The target was a laminin G-like domain of human pikachurin. The site lay on a set of β-strands and adjoining loops, which an 82-residue minibinder engaged mainly through its second helix.

Target sequence: IEIPQFIGRSYLTYDNPDILKRVSGSRSNVFMRFKTTAKDGLLLWRGDSPMRPNSDFISLGLRDGALVFSYNLGSGVASIMVNGSFNDGRWHRVKAVRDGQSGKITVDDYGARTGKSPGMMRQLNINGALYVGGMKEIALHTNRQYMRGLVGCISHFTLSTDYHISLVEDAVDGKNINTC

Starting binder: QFSWDGRGAVAEARSILEQLRAATSPEEVERLADQLQFLQSDVAMARYILRKEGRSREFAAEFAELDRLFDEAYALVQELRQ

A model of the two together, with the target as the first chain:
């Protein structure tokens, strides 16, 4: 198994319809393992481009060492944070689940954190690719939610609980990817 | 060649199921359901890799047992959540 290493300006891109459908619609279920020593970094992003004030998106990443699961279904942002210092250079496992407006994130063996997006929208409707570990012009396309990509490694990428994705082999494109 | 502890995965699934049968709180049920989902994700990765290496038959018994254990465990989770 090849484990991709991201260097802050790296990314992998996925456009396979079977992958994309699992990060859209009424439910989203994302599993990853990652390790990093940087306080900030994008793990996963799918969103409309260009970003508009209430554009649909779903994201997972690190901010100041904490894990943040965020989404907007068209009526405002849900942002669910697991406090901690997950940038300790050790492997962590994360599960981020959205069911309609309700979201849940679990990291390692910690208790779950939950949240809910505002308004009436319950569907994630996005055209475009899925990005892992970063994207080009990240600050622009994330509306400055992330200023840099991941510096670290990602493995065990699974959607819908049981749909495994080979991070490198299933990518349609990749930039600045090393091997961990 | 991918190295996978299929018997260990089966043992973990059985342990989670046994803990579900003994669970006494909603919090414990949700923790076990989370662990079950993490295990299922790990098993999905193993199934994918072993299929690509042409080795699915080597672990057919483990995969069959895991499928049965996951079905039973998720049914119990659903029952316990009611």
């Amino acid at each position: 198994i090849e484990i991709p290493q991201f260097i802050g300006r790296s990314y992998l891109t996925y456009d396979n319809p079977d992958i994309l459908k699992r990060v859209s619609g009424s439910r989203s279920n994302v599993f990853m393992r990652f390790k990093t020593t940087a306080k900030d970094g994008l793990l996963l992003w799918r969103g409309d481009s260009p970003m508009r004030p209430n554009s649909d998106f779903i994201s997972l990443g690190l901010r100041d060492g904490a894990l943040v699961f965020s989404y907007n279904l068209g009526s405002g942002v849900a942002s669910i944070m697991v406090n901690g210092s997950f940038n300790d250079g050790r492997w962590h496992r994360v599960k981020a689940v959205r069911d309609g407006q309700s979201g849940k994130i679990t990291v390692d063996d910690y208790g779950a954190r939950t949240g809910k997006s505002p308004g009436m929208m319950r569907q994630l409707n996005i055209n475009g690719a899925l990005y892992v570990g970063g994207m080009k012009e990240i600050a622009l396309h994330t509306n400055r939610q992330y200023m840099r990509g991941l510096v670290g490694c990602i493995s065990h990428f699974t959607l819908s609980t049981d749909y495994h994705i080979s991070l490198v082999e299933d990518a349609v494109d990749g930039k600045n990817i090393n091997t961990c | 060649q991918f190295s996978w502890d299929g018997r260990g995965a089966v043992a973990e699934a059985r342990s989670i199921l046994e803990q579900l049968r003994a669970a006494t709180s909603p919090e414990e049920v949700e923790r076990l359901a989370d662990q079950l989902q993490f295990l299922q994700s790990d098993v999905a990765m193993a199934r994918y890799i072993l299929r690509k290496e042409g080795r699915s038959r080597e672990f057919a018994a483990e995969f069959a047992e895991l499928d049965r254990l996951f079905d039973e465990a998720y049914a119990l989770v659903q029952e316990l959540r009611q």

All structures and binding effects described here were computed, not measured. In the starting model, helix 2 ran from a basic patch on the target (R33, R93, K95, K104), across target F31, to an acidic loop (D162, E169, D170). Each design was built on, and compared with, the best sequence so far, termed the parent sequence.

For Q37D+Q40R, predicted binding to the target was higher. Both helix 2 glutamines became charged residues facing an opposite charge. Binder D37 formed a salt bridge with target K95 in place of a hydrogen bond, while R40 kept the contact with target T161 and added a salt bridge to D162. Binder E30 also paired with target K104. Better charge matching probably explained the gain, and both substitutions were carried forward.

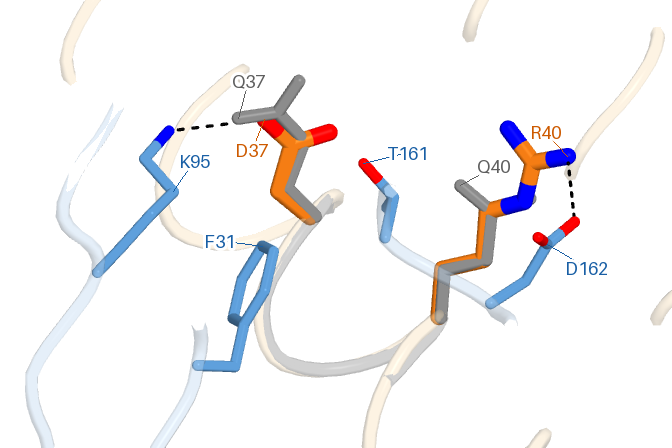
Q37D+Q40R is shown with target F31, K95, T161 and D162, with old side chains in gray, new ones in orange and target residues in blue. Here and below, any dashes link polar atoms that lie close in one sampled model; only those that persist from model to model count as bonds in the text.

The S41K+M45E variant was predicted to bind far less tightly than the parent sequence. Midway along helix 2, S41 had rested on target F31 and hydrogen-bonded to T158, and M45 had lain against target H156 and H164. The variant could not be placed reliably, so crowding by the lysine and repulsion of the glutamate by the acidic loop remained conjectures.

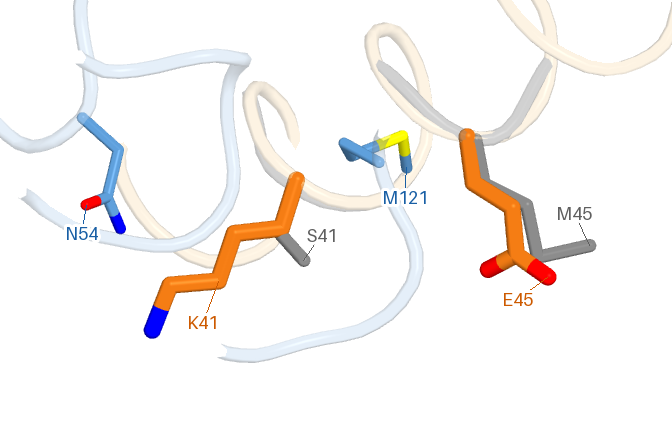
S41K+M45E is shown with target N54 and M121, with the parent binder superimposed on the new pose.

Engineering R40K+K52H into the binder gave a looser predicted partner. Binder K40 still touched target T161 and D162 but formed no salt bridge, suggesting that arginine's reach and geometry mattered as well as its charge. Further along helix 2, H52 lost the lysine's salt bridge to target E169.

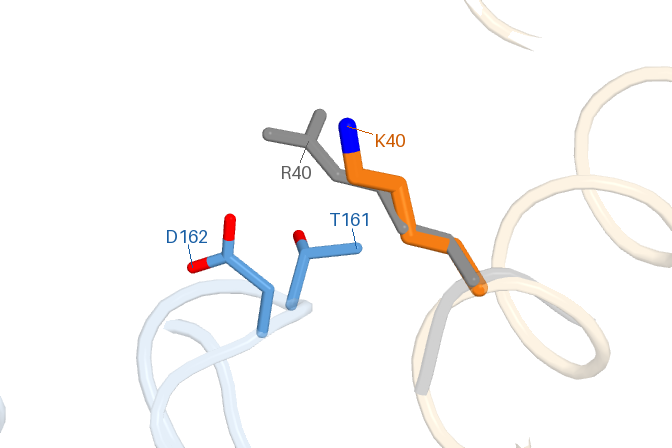
R40K is shown beside target T161 and D162.

For F38W+M45R, computed binding was higher. Binder W38 covered the same target residues as the phenylalanine (F31, R93, V94 and K95), presumably offering them more surface. R45 retained the methionine's contacts with target H156 and H164 and added a hydrogen bond to H156. Binder E30 and D34 lost their bonds to target K104 and T106, respectively. This design became the parent sequence, although the share of each substitution was unresolved.

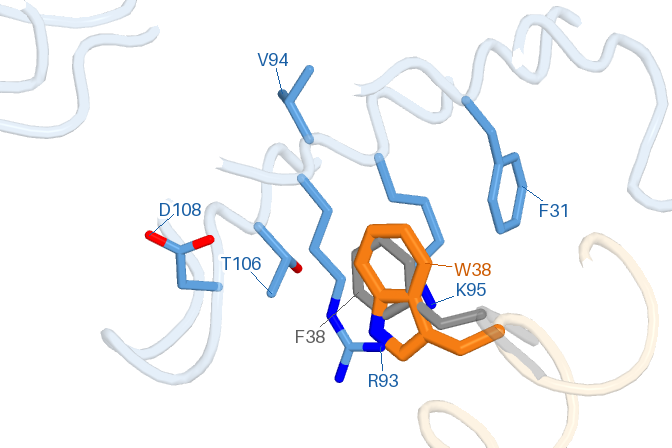
F38W is shown among target F31, R93, V94, K95, T106 and D108.

The modelled complex with S41I+D42Y+I49L was less tight than that with the parent sequence. Binder I41 stayed against target F31 but lacked the serine's hydrogen bonds to T158 and the T161 backbone. Y42 exchanged a salt bridge with target R33 for a hydrogen bond to R93 and contact with H156. L49 left target I1 and only grazed E2. New salt bridges elsewhere apparently did not offset these losses.

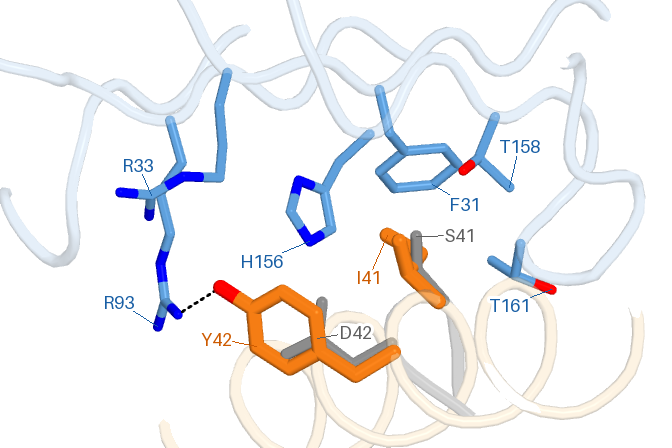
S41I+D42Y is shown with target F31, R33, R93, H156, T158 and T161.

Introducing W38Y+R40N+Y74K made the binder a much looser partner in the prediction. Binder Y38 hydrogen-bonded to the backbone of target T106 and D108 but no longer covered V94 and K95, and the neutral N40 lost the salt bridge to target D162. On helix 3, K74 gave up only a marginal contact with target T161. Binder D37 and S41 also lost contacts, suggesting that helix 2 sat less snugly.

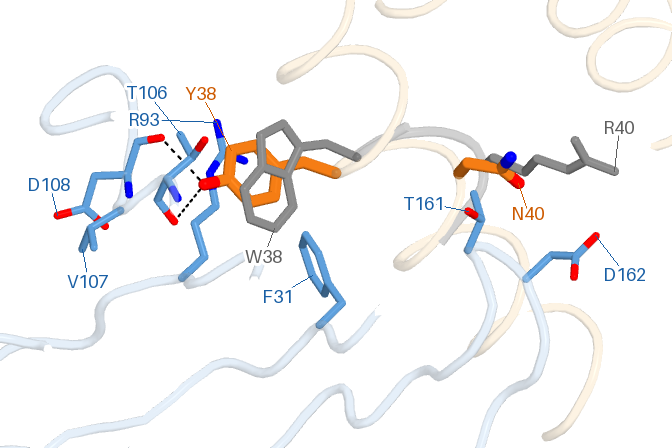
W38Y+R40N is shown with target F31, R93, T106, V107, D108, T161 and D162.

For A44N+R45A, predicted binding was far lower. Binder A44 had sat against target D162, where asparagine may have fitted poorly, and alanine was presumably too short to replace R45 against target H156 and H164. No dependable binding arrangement emerged to test either explanation.

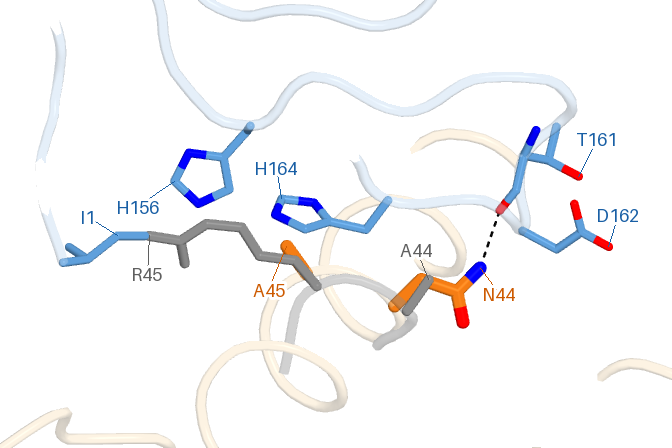
A44N+R45A is shown with target I1, H156, T161, D162 and H164.

The Q35R+I49Y+V77I variant was computed to bind slightly more tightly than the parent sequence. Binder Y49 kept the isoleucine's contact with target I1 and also reached H164, resting against it and forming a hydrogen bond. Binder F2 settled on target I1 as well. Neither position 35 on helix 2 nor position 77 on helix 3 touched the target consistently, before or after. The tyrosine was thus the likeliest contributor, though it was not tested alone, and all three substitutions entered the parent sequence.

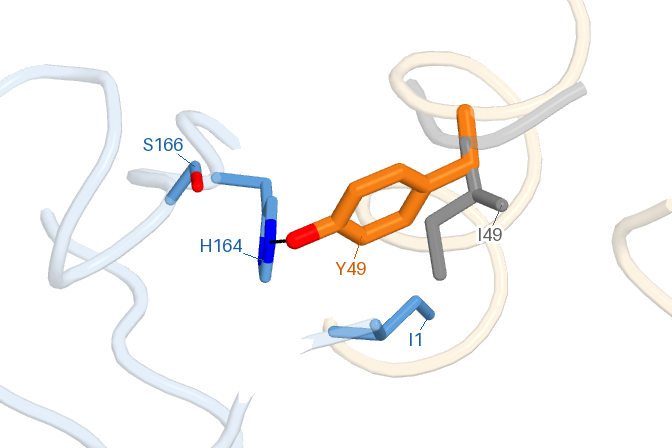
I49Y is shown with target I1, H164 and S166.

With D37Y+R45L, the binder became a far looser predicted partner. Tyrosine removed the charge that had paired with target K95, and leucine could not supply the arginine's side-chain hydrogen bond to target H156. The binder's position was too uncertain to show what either new residue touched.

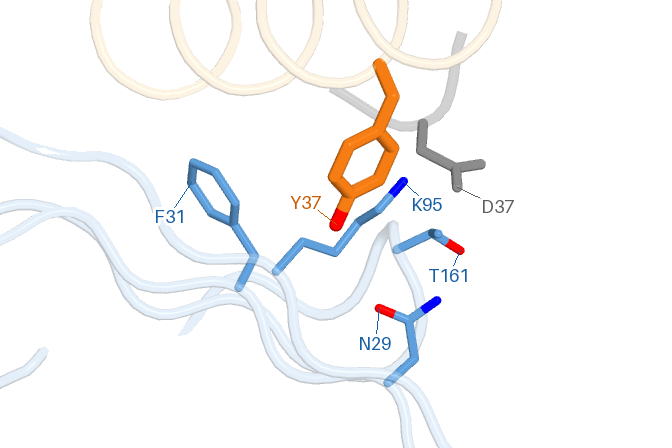
D37Y is shown with target N29, F31, K95 and T161.

For D37E+R45E, computed binding was much lower. The contacts did not explain this: binder E37 kept the salt bridge to target K95, and E45 still met target H156 and H164, hydrogen bond included. Reversing the charge near the target's acidic loop was a plausible cause, consistent with the earlier design containing M45E, but a cost from the longer side chain at position 37 could not be excluded.

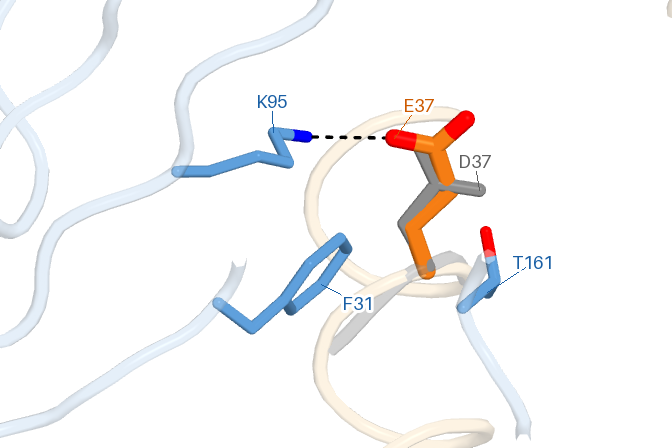
D37E is shown with target F31, K95 and T161.

The W38T+D42Y variant was expected to bind far less tightly than the parent sequence. It lacked both the large ring that had covered the surface around target F31 and the carboxylate that had paired with target R33. These losses may have left the helix poorly anchored, and the model found no convincing placement for it.

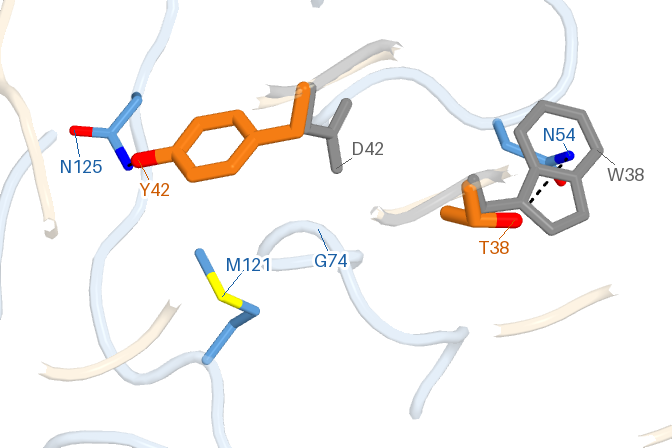
W38T+D42Y is shown with target N54, G74, M121 and N125, with the parent binder superimposed on the new pose.

Engineering F2E+R40T into the binder yielded a looser modelled partner. In the binder's N-terminal loop, glutamate lost the phenylalanine's contact with target I1. Binder T40 still touched target T161 and D162 but had no charge for a salt bridge, and R45 lost its hydrogen bond to target H156. A new hydrogen bond from binder Y49 to target S166 apparently did not compensate.

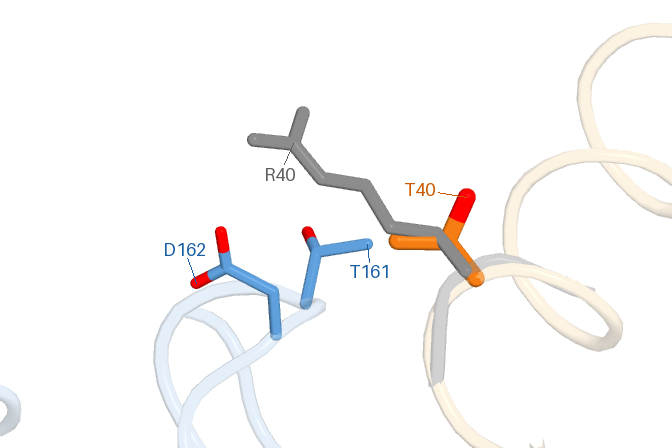
R40T is shown beside target T161 and D162.

For A44V+K52D, predicted binding was lower. Binder V44 extended the alanine's contact from target D162 to Y163 and H164, but R40 lost its salt bridge to D162, perhaps displaced by the added bulk, and S41 lost its hydrogen bond to target T158. Binder D52 put a negative charge beside target E169, probably turning an attraction into a repulsion.

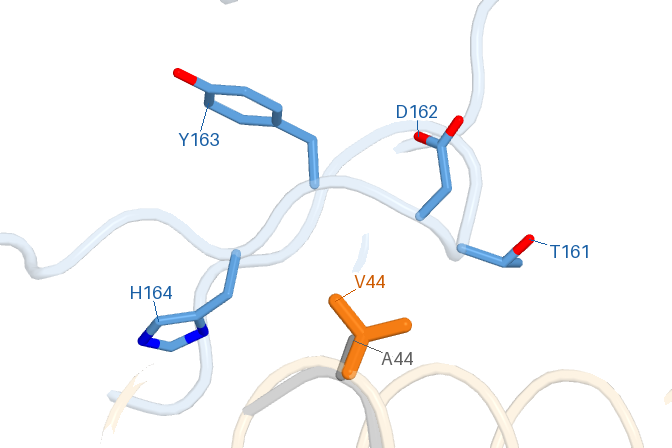
A44V is shown with target T161, D162, Y163 and H164.

The computed complex with D37V+R40S was less tight than that with the parent sequence. Binder V37 lay against target F31 and K95, and S40 hydrogen-bonded to the backbone of target T161, but the salt bridges at both positions were gone. So were the bonds from binder D34 to target K104 and from binder R45 to target H156. Neutral contacts appeared to be a poor replacement for the charge pairs.

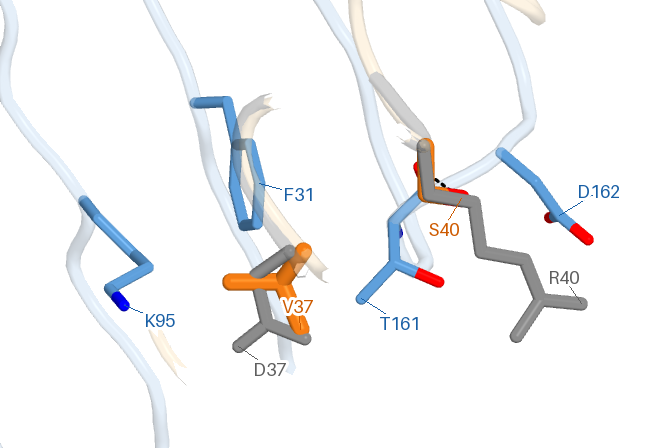
D37V+R40S is shown with target F31, K95, T161 and D162.

The best design overall carried Q35R+Q37D+F38W+Q40R+M45R+I49Y+V77I. It was predicted to bind far better than the starting binder, and its interface was modelled with confidence.

Final binder: QFSWDGRGAVAEARSILEQLRAATSPEEVERLADRLDWLRSDVARARYYLRKEGRSREFAAEFAELDRLFDEAYALIQELRQ

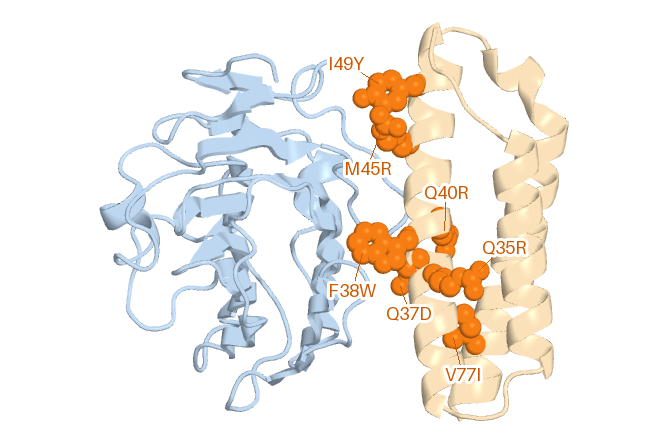
The whole final complex is shown with the target in pale blue, the binder in pale orange and the side chains that differ from the start as orange spheres.

Taken together, the predictions favored a helix whose charges complemented those of the site. Acidic binder residues faced the basic patch, with D34 at target K95 and K104, D37 at K95 and D42 at R33. Basic binder residues faced the acidic loop, with R40 at target D162 and K52 at E169. The preferred binder also had a large aromatic, W38, beside target F31, and long side chains able both to pack and to hydrogen-bond: R45 at target H156 and, more tentatively, Y49 at H164. The small S41 and A44 lay against the target midway along the helix, while binder F2 and Y48 supplied further packing.

The predictions disfavored designs that removed these salt bridges, placed acids at binder positions 45 or 52, enlarged positions 41 or 44, or shrank W38. Because substitutions were always made in combination, each positional preference remained an inference.